Reading the interface between a minibinder and MraZ

An isoleucine at the very tip of the chain is the most distinctive residue of this site on MraZ, a bacterial transcriptional regulator. It ends a stretch of helix and loop that adjoins a patch of phenylalanines edged with charged residues. The structures here are models, and every effect on binding is a computed estimate that no experiment has tested.

Target sequence: MFRGTFKHTIDGKGRLSIPSKYRELLETRYELPLYVTLQEDHLIVFPADEWRVFEAKFNEVSVFDNKLRMLQRHFYSMAHDVTVDKAGRILLPQTLREQSGLDKNVLICGMVNTFEIWDPERYEKSYDSFVKNSGESFAAAREYGI

Starting binder, 71 residues: MEALRADPDARRAFRRNLYKYVEAKRAGDDERADQHYLNMFMTILMAGRRAGAPSKLDEEEKELMYRISKL

Predicted structure:
Amino acid sequence: MFRGTFKHTIDGKGRLSIPSKYRELLETRYELPLYVTLQEDHLIVFPADEWRVFEAKFNEVSVFDNKLRMLQRHFYSMAHDVTVDKAGRILLPQTLREQSGLDKNVLICGMVNTFEIWDPERYEKSYDSFVKNSGESFAAAREYGI
Amino acid sequence: MEALRADPDARRAFRRNLYKYVEAKRAGDDERADQHYLNMFMTILMAGRRAGAPSKLDEEEKELMYRISKL
């Protein structure tokens, strides 16, 4: 299980060291390669086995919704498979770094079956947006306890 | 839905994207709204995976996303 938050750096070639605890998990409990994709303003990293589970679930839902089907195609077009090198680093494609706003300093955040890569300032701002999420448009979410 | 309710990080991500979805819809920015709609859907799926929930969206999750799509 990927847990904790780590401060790391991306080098001039776009390489990012994987935390040693995560490298151990990837060697013993998960499958390679890794799949890296963009959500709104951070990257999500899936082990290959977790990626397959996600794909299967996504495919089930999108079959019945043409809009989701179109968005799914775009999502998959942005996904990149990466390998972990001998030094325990991954190469992050320049397009993903640019689109996610990643620079030298990053946070790596464990999310149990995946981990995320954030710009530290954007990470802090994601907590601030929490306060703005009240009002009538959120009535449906509140009814479901969200 | 229980996975989403029980996961504070997932709830935060869902609400953030809901806010931005509404904002994009009001601005007539359909591409940005579509991205946030997708992000909310992904949040549900990933929270369910973390919690070991069934592979399908449940009826509450489907109804919530439908109601959001009508905002």

The binder's first two helices meet the target's terminal Ile146, its third lies across Phe54, Phe58 and Phe75, and its fourth rests on Tyr144. Every swap is in the binder, and each mutant is compared with the parent, the best design up to that point.

Do R12N, R16V, M42F and R50K leave the predicted affinity intact? No, it drops. In the parent, Arg12 lies against the target's Tyr127, Arg16 pairs with Asp41, Met42 touches Phe54 and Phe75, and Arg50 rests on Met111 and Val112. The mutant cannot be placed reliably on the target, so the loss cannot be traced to one swap.

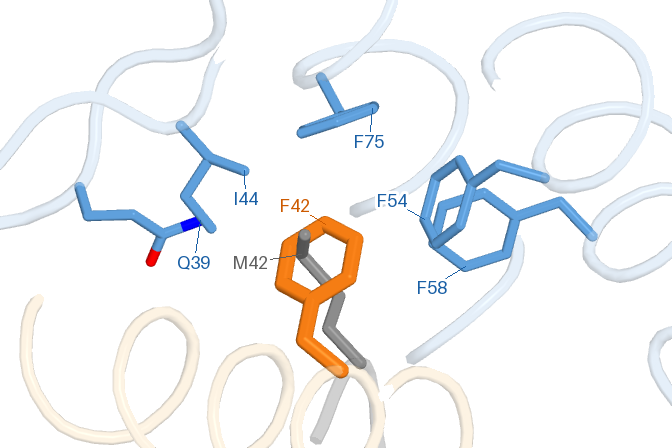
M42F among the target's Phe54, Phe58 and Phe75, with the old side chain gray, the new one orange and target residues blue. Throughout, dashed lines are the polar contacts of just the one model drawn; the discussion ignores those that don't recur across predictions.

If we make K20Y, F41L, L45K and L64Y, do we lose predicted affinity? Yes, it falls sharply, and the binding pose becomes uncertain. The parent's Lys20 forms a salt bridge with the target's Glu40, while its Phe41, Leu45 and Leu64 cover nonpolar surface. Putting a charged lysine against the target's Phe54 and Phe58 is a plausible cost, though it is not tested alone.

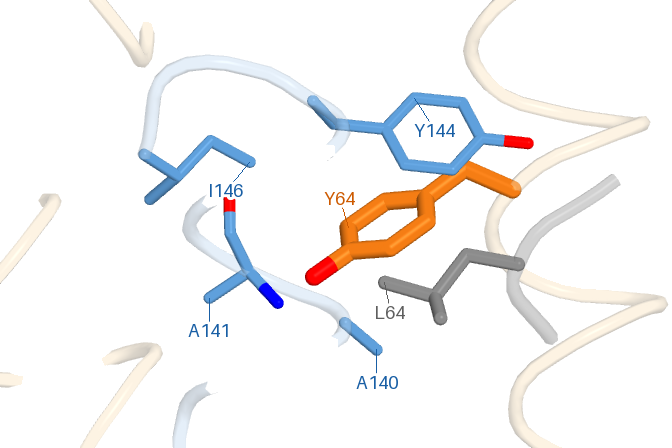
L64Y beside the target's Ala140, Ala141 and Tyr144.

True or false: R15Q with E63R strengthens predicted binding. False; it is essentially unchanged. The binder's Gln15 keeps the arginine's hydrogen bond to the backbone of the target's Ile146 and leans on Phe130 instead of Phe138. Its Arg63 only grazes the target's Tyr144, where the glutamate sat snugly. The parent stays.

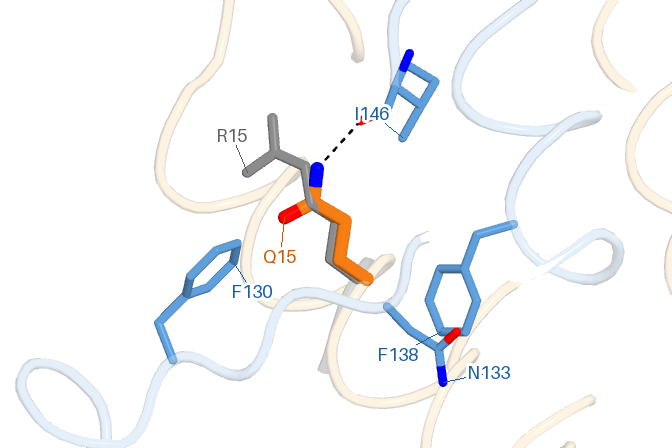
R15Q near the target's Phe130, Phe138 and Ile146.

Assume R50K, P54V and L57N are introduced. Is binding predicted to drop? Yes, it weakens, and no dependable pose emerges. The parent's Pro54 hardly reaches the target, but its Leu57 covers the target's Val61, a job for which polar asparagine seems ill suited. R50K has now appeared in two weaker mutants, which makes it suspect without isolating it.

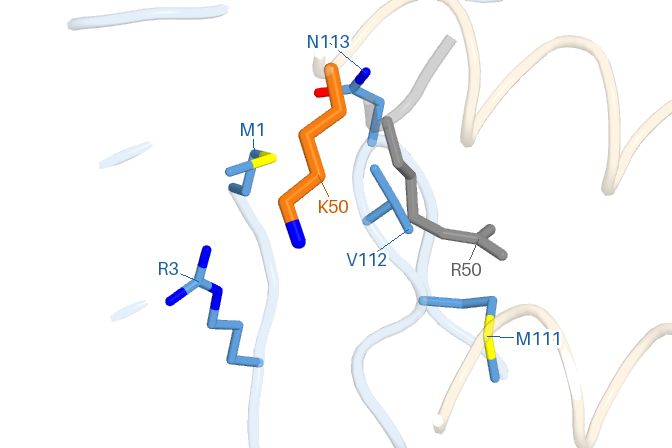
R50K beside the target's Met111, Val112 and Asn113.

Does predicted affinity survive R11F and Y37R? Yes, it is about the same, and the parent stands. The binder's Phe11 sits against the target's Ile146 as the arginine did. Its Arg37 trades the tyrosine's contact with the target's Leu68 for a salt bridge to Asp65, while its Asp34 loses one to Lys67. These changes may roughly cancel.

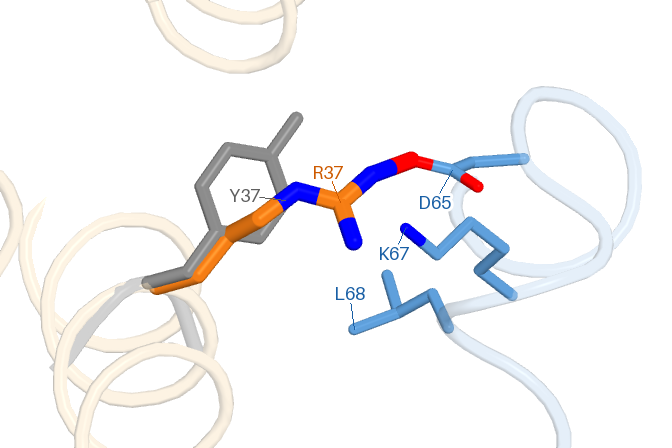
Y37R near the target's Asp65, Lys67 and Leu68.

If we make F14L and S55N, does modeled affinity fall? No, it holds. The binder's Leu14 only brushes the target's Ile146, against which the larger phenylalanine fits closely, and its Asn55 touches Lys57 as the serine did. The binder's Phe41 also slips off the target's Phe58. Neither swap is kept.

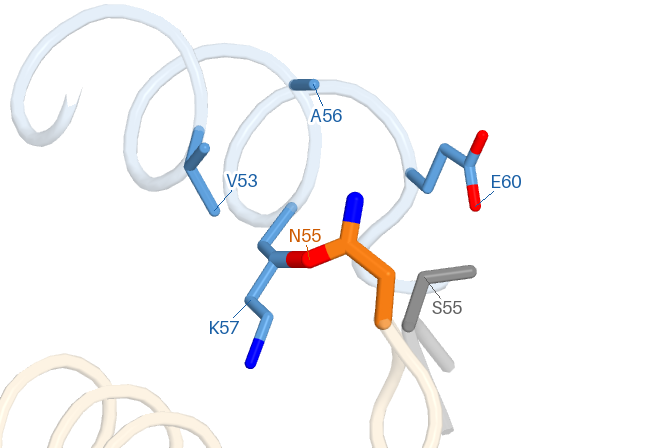
S55N beside the target's Lys57 and Glu60.

True or false: R12A, Y19S, D30E and S55E together improve predicted binding. False; it stays about level, so the parent remains. The binder's Ala12 gives up the target's Tyr127, Ser19 still touches Phe138, and position 30 stays clear of the interface. Its Glu55 approaches the like-charged Glu60 of the target, but new contacts elsewhere, including a hydrogen bond from the binder's Tyr37 to Asp65, may compensate.

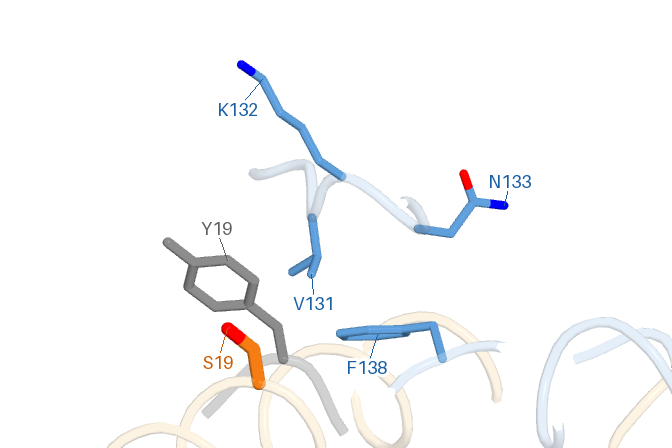
Y19S near the target's Lys132, Asn133 and Phe138.

Suppose K56A is introduced. Is binding predicted to drop? No, it rises, and this mutant becomes the parent. The binder's lysine, in the loop after its third helix, scarcely meets the target's Glu60. Alanine nestles against Lys57 and Glu60, and its backbone hydrogen bonds to Glu60. A short side chain probably lets the loop settle closer, outweighing contacts lost by the binder's Phe41 and Ser55.

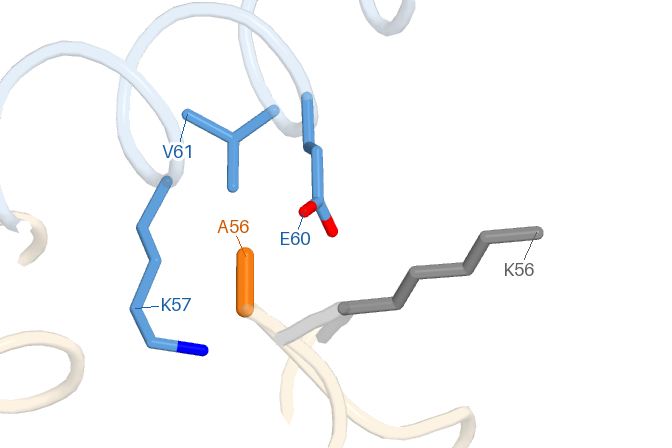
K56A beside the target's Lys57, Glu60 and Val61.

Does A13S leave the computed affinity intact? Yes, it is much the same. Ala13, in the binder's second helix, has no lasting contact with the target, and serine only skims the target's Gln39. The added hydroxyl seems to have little to do and is not kept.

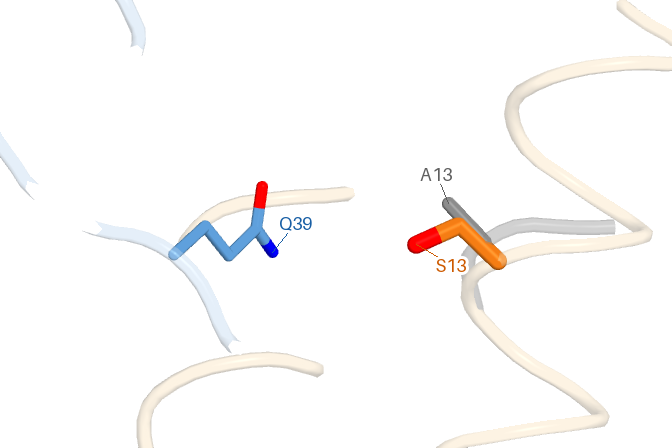
A13S near the target's Gln39.

If we make L38Q and R67Y, do we lose predicted affinity? Yes, a great deal, and the mutant has no trustworthy pose. The parent's Leu38 fits against the target's Phe58 and Phe75, poor company for a polar amide. Its Arg67 forms a salt bridge with the target's Glu143, which tyrosine cannot reproduce. Either swap could be responsible.

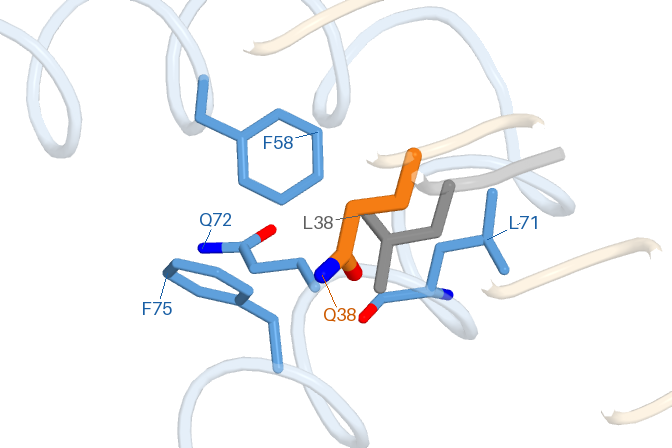
L38Q among the target's Phe58, Leu71 and Phe75.

True or false: R15L, N39R and R49E strengthen modeled binding. False; it gets much weaker. The binder's Leu15 still touches the target's Ile146 but cannot hydrogen bond to its backbone, and Arg39 loses the asparagine's backbone hydrogen bond to Gln39. At binder position 49, a salt bridge with the target's Glu50 turns into likely repulsion, although the new glutamate does pair with Lys57. The damage may be shared.

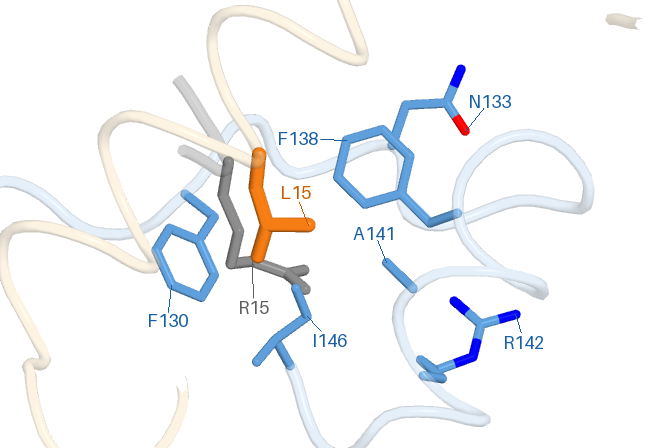
R15L near the target's Phe130, Phe138 and Ile146.

Assume R15Q, R49M and A53V are introduced. Is binding predicted to drop? No, it improves, and all three are carried forward. The binder's Gln15 preserves the hydrogen bond to the target's Ile146. Its Met49 gives up the Glu50 salt bridge but spreads over the target's Val53, Phe54 and Lys57, while the backbone of its own Val53 hydrogen bonds to that lysine. R15Q appeared earlier in a level mutant, so the other two are the likelier sources of the gain.

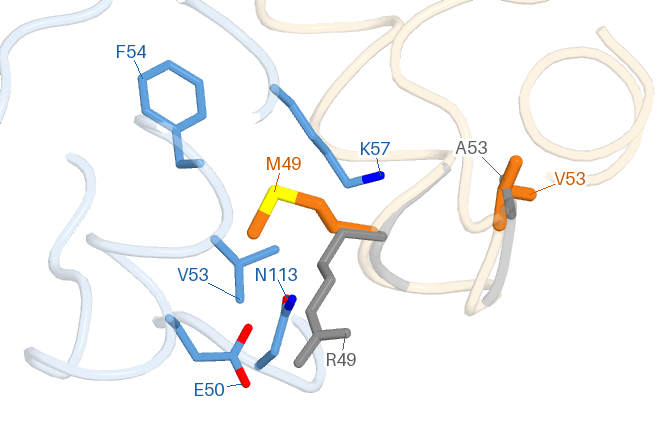
R49M and A53V beside the target's Glu50, Val53, Phe54 and Lys57.

Do Y37V and L57T leave the predicted affinity intact? No, it drops steeply. The parent's Tyr37 hydrogen bonds to the target's Asp65 and lies along Lys67 and Leu68, all of which valine fails to reach. The binder's Thr57 keeps only a faint touch on the target's Val61. Both side chains appear too short for their places.

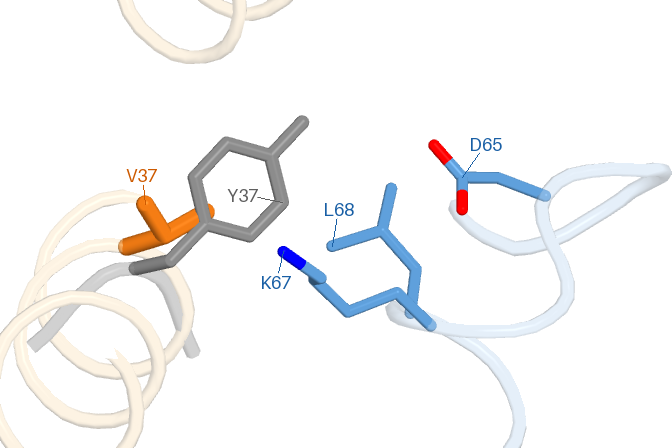
Y37V near the target's Asp65, Lys67 and Leu68.

If we make N39F and M46L, do we lose predicted affinity? No, we gain it, and this is the new parent. The binder's Phe39 exchanges a backbone hydrogen bond for broad contact with the target's Leu38, Gln39, Glu40 and Met78. Its Leu46 keeps the methionine's hold on the target's Phe46 and Phe54 but leaves Thr114. Burying more surface under the ring is a reasonable explanation, though the swaps are not separated.

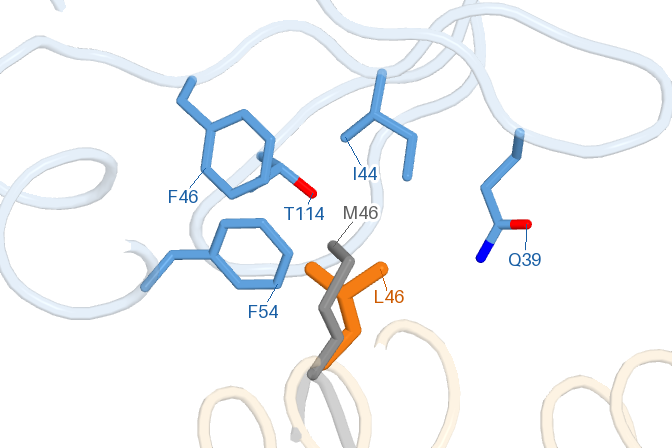
M46L beside the target's Phe46, Phe54 and Thr114.

True or false: H36F, T43I, L45I and P54E strengthen predicted binding. True, it improves, and all four join the parent. The binder's Phe36, Ile45 and Glu54 keep their predecessors' partners on the target: Glu40 for the first, Phe54, Lys57 and Phe58 for the second, and Lys57 for the third. Its Ile43 actually loses a hydrogen bond to the target's Gln39. The contacts do not explain this gain.

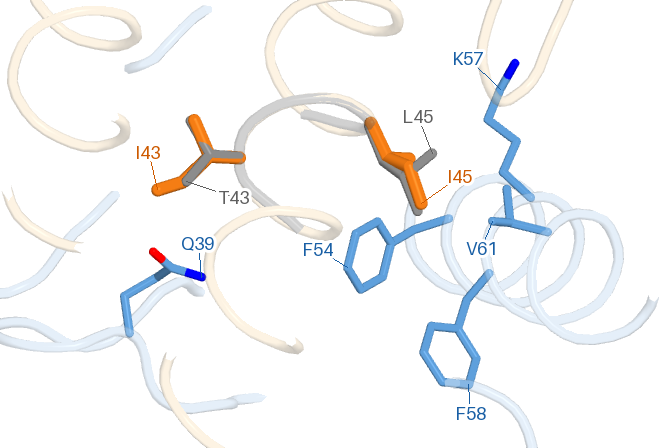
L45I and T43I near the target's Gln39, Phe54, Lys57 and Phe58.

Suppose Y21E, V22S and F41L are introduced. Is binding predicted to drop? No, it stays level, and the parent is retained. The binder's Glu21 loses the tyrosine's hydrogen bond to the target's Lys67, Ser22 loosens from Ser137, and Leu41 lets go of Val61, Asp65 and Leu68. New contacts from the binder's Leu18, Tyr37 and Leu71 may make up the difference. F41L thus looks less likely to have caused the earlier sharp loss.

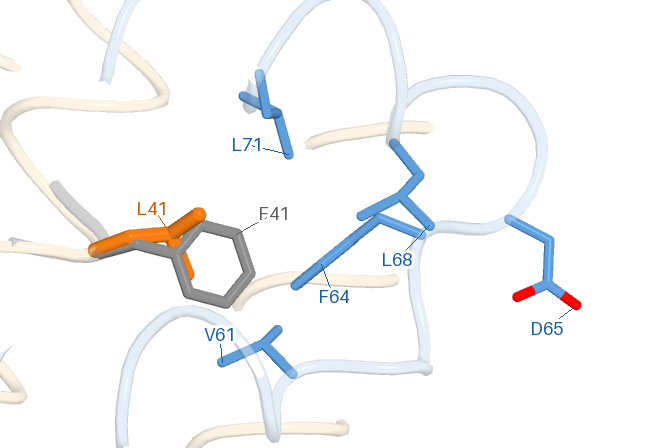
F41L among the target's Val61, Phe64, Leu68 and Leu71.

Does modeled affinity survive Y37F and L57Y? No, it declines. Lacking a hydroxyl, the binder's Phe37 loses the hydrogen bond to the target's Asp65, though it touches Lys67 and Leu71. Its Tyr57 still covers the target's Val61, but its nearby Ser55 loses a backbone hydrogen bond to Lys57. Tyrosine and arginine at position 37 can both engage Asp65, whereas valine and phenylalanine cannot. That pattern is suggestive, but both weaker mutants also replace Leu57.

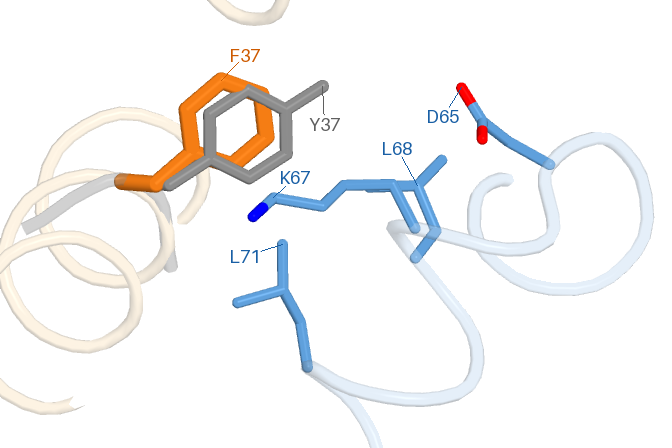
Y37F near the target's Asp65, Lys67 and Leu71.

If we make R5L, do we lose predicted affinity? Yes, it falls sharply. Arg5, in the binder's first helix, hydrogen bonds to the backbone of the target's Tyr144, while leucine makes no stable contact. The binder's Arg11 and Gln15 also release the target's Ile146, and its Arg12 loses a hydrogen bond to Ser126. This single arginine appears to steady the whole grip on the target's tail.

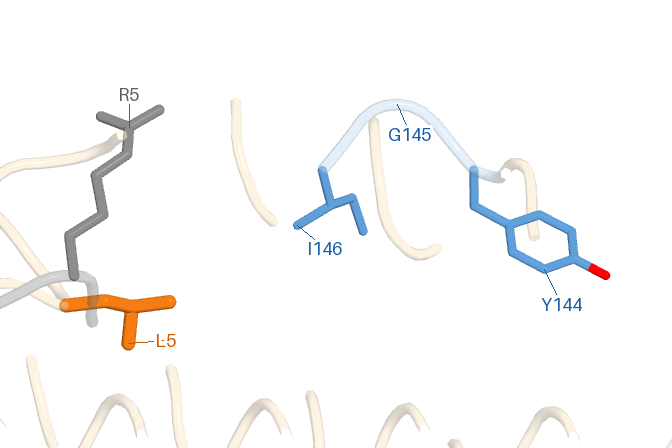
R5L beside the target's Tyr144, Gly145 and Ile146.

The best design carries R15Q, H36F, N39F, T43I, L45I, M46L, R49M, A53V, P54E and K56A. It is predicted to bind far better than the starting binder, with a confidently modeled interface.

Final binder: MEALRADPDARRAFQRNLYKYVEAKRAGDDERADQFYLFMFMIIILAGMRAGVESALDEEEKELMYRISKL

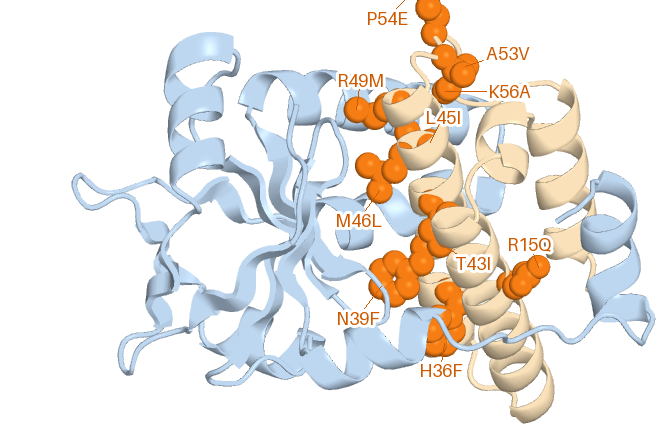
The final complex, with the target pale blue, the binder pale orange and side chains that differ from the start as orange spheres.

At the target's tail, the predictions favor hydrogen bond donors: arginine at binder position 5 for the backbone of Tyr144, and glutamine or arginine at 15 for that of Ile146. Over the target's phenylalanine patch and nearby Met78, they favor nonpolar side chains at binder positions 38, 39, 42, 45, 46 and 49. In the binder's loop they favor a small residue at 56, with the backbone close to the target's Lys57, and leucine at 57 against Val61. Binder position 37 seems to need a long side chain with a polar tip for the target's Asp65.

The clearest thing to avoid is leucine in place of the binder's Arg5. On evidence from combined swaps only, the predictions also disfavor polar or charged residues at binder positions 38 and 45, an acid at 49 facing the target's Glu50, and replacing the binder's Arg50, Leu57 or Arg67.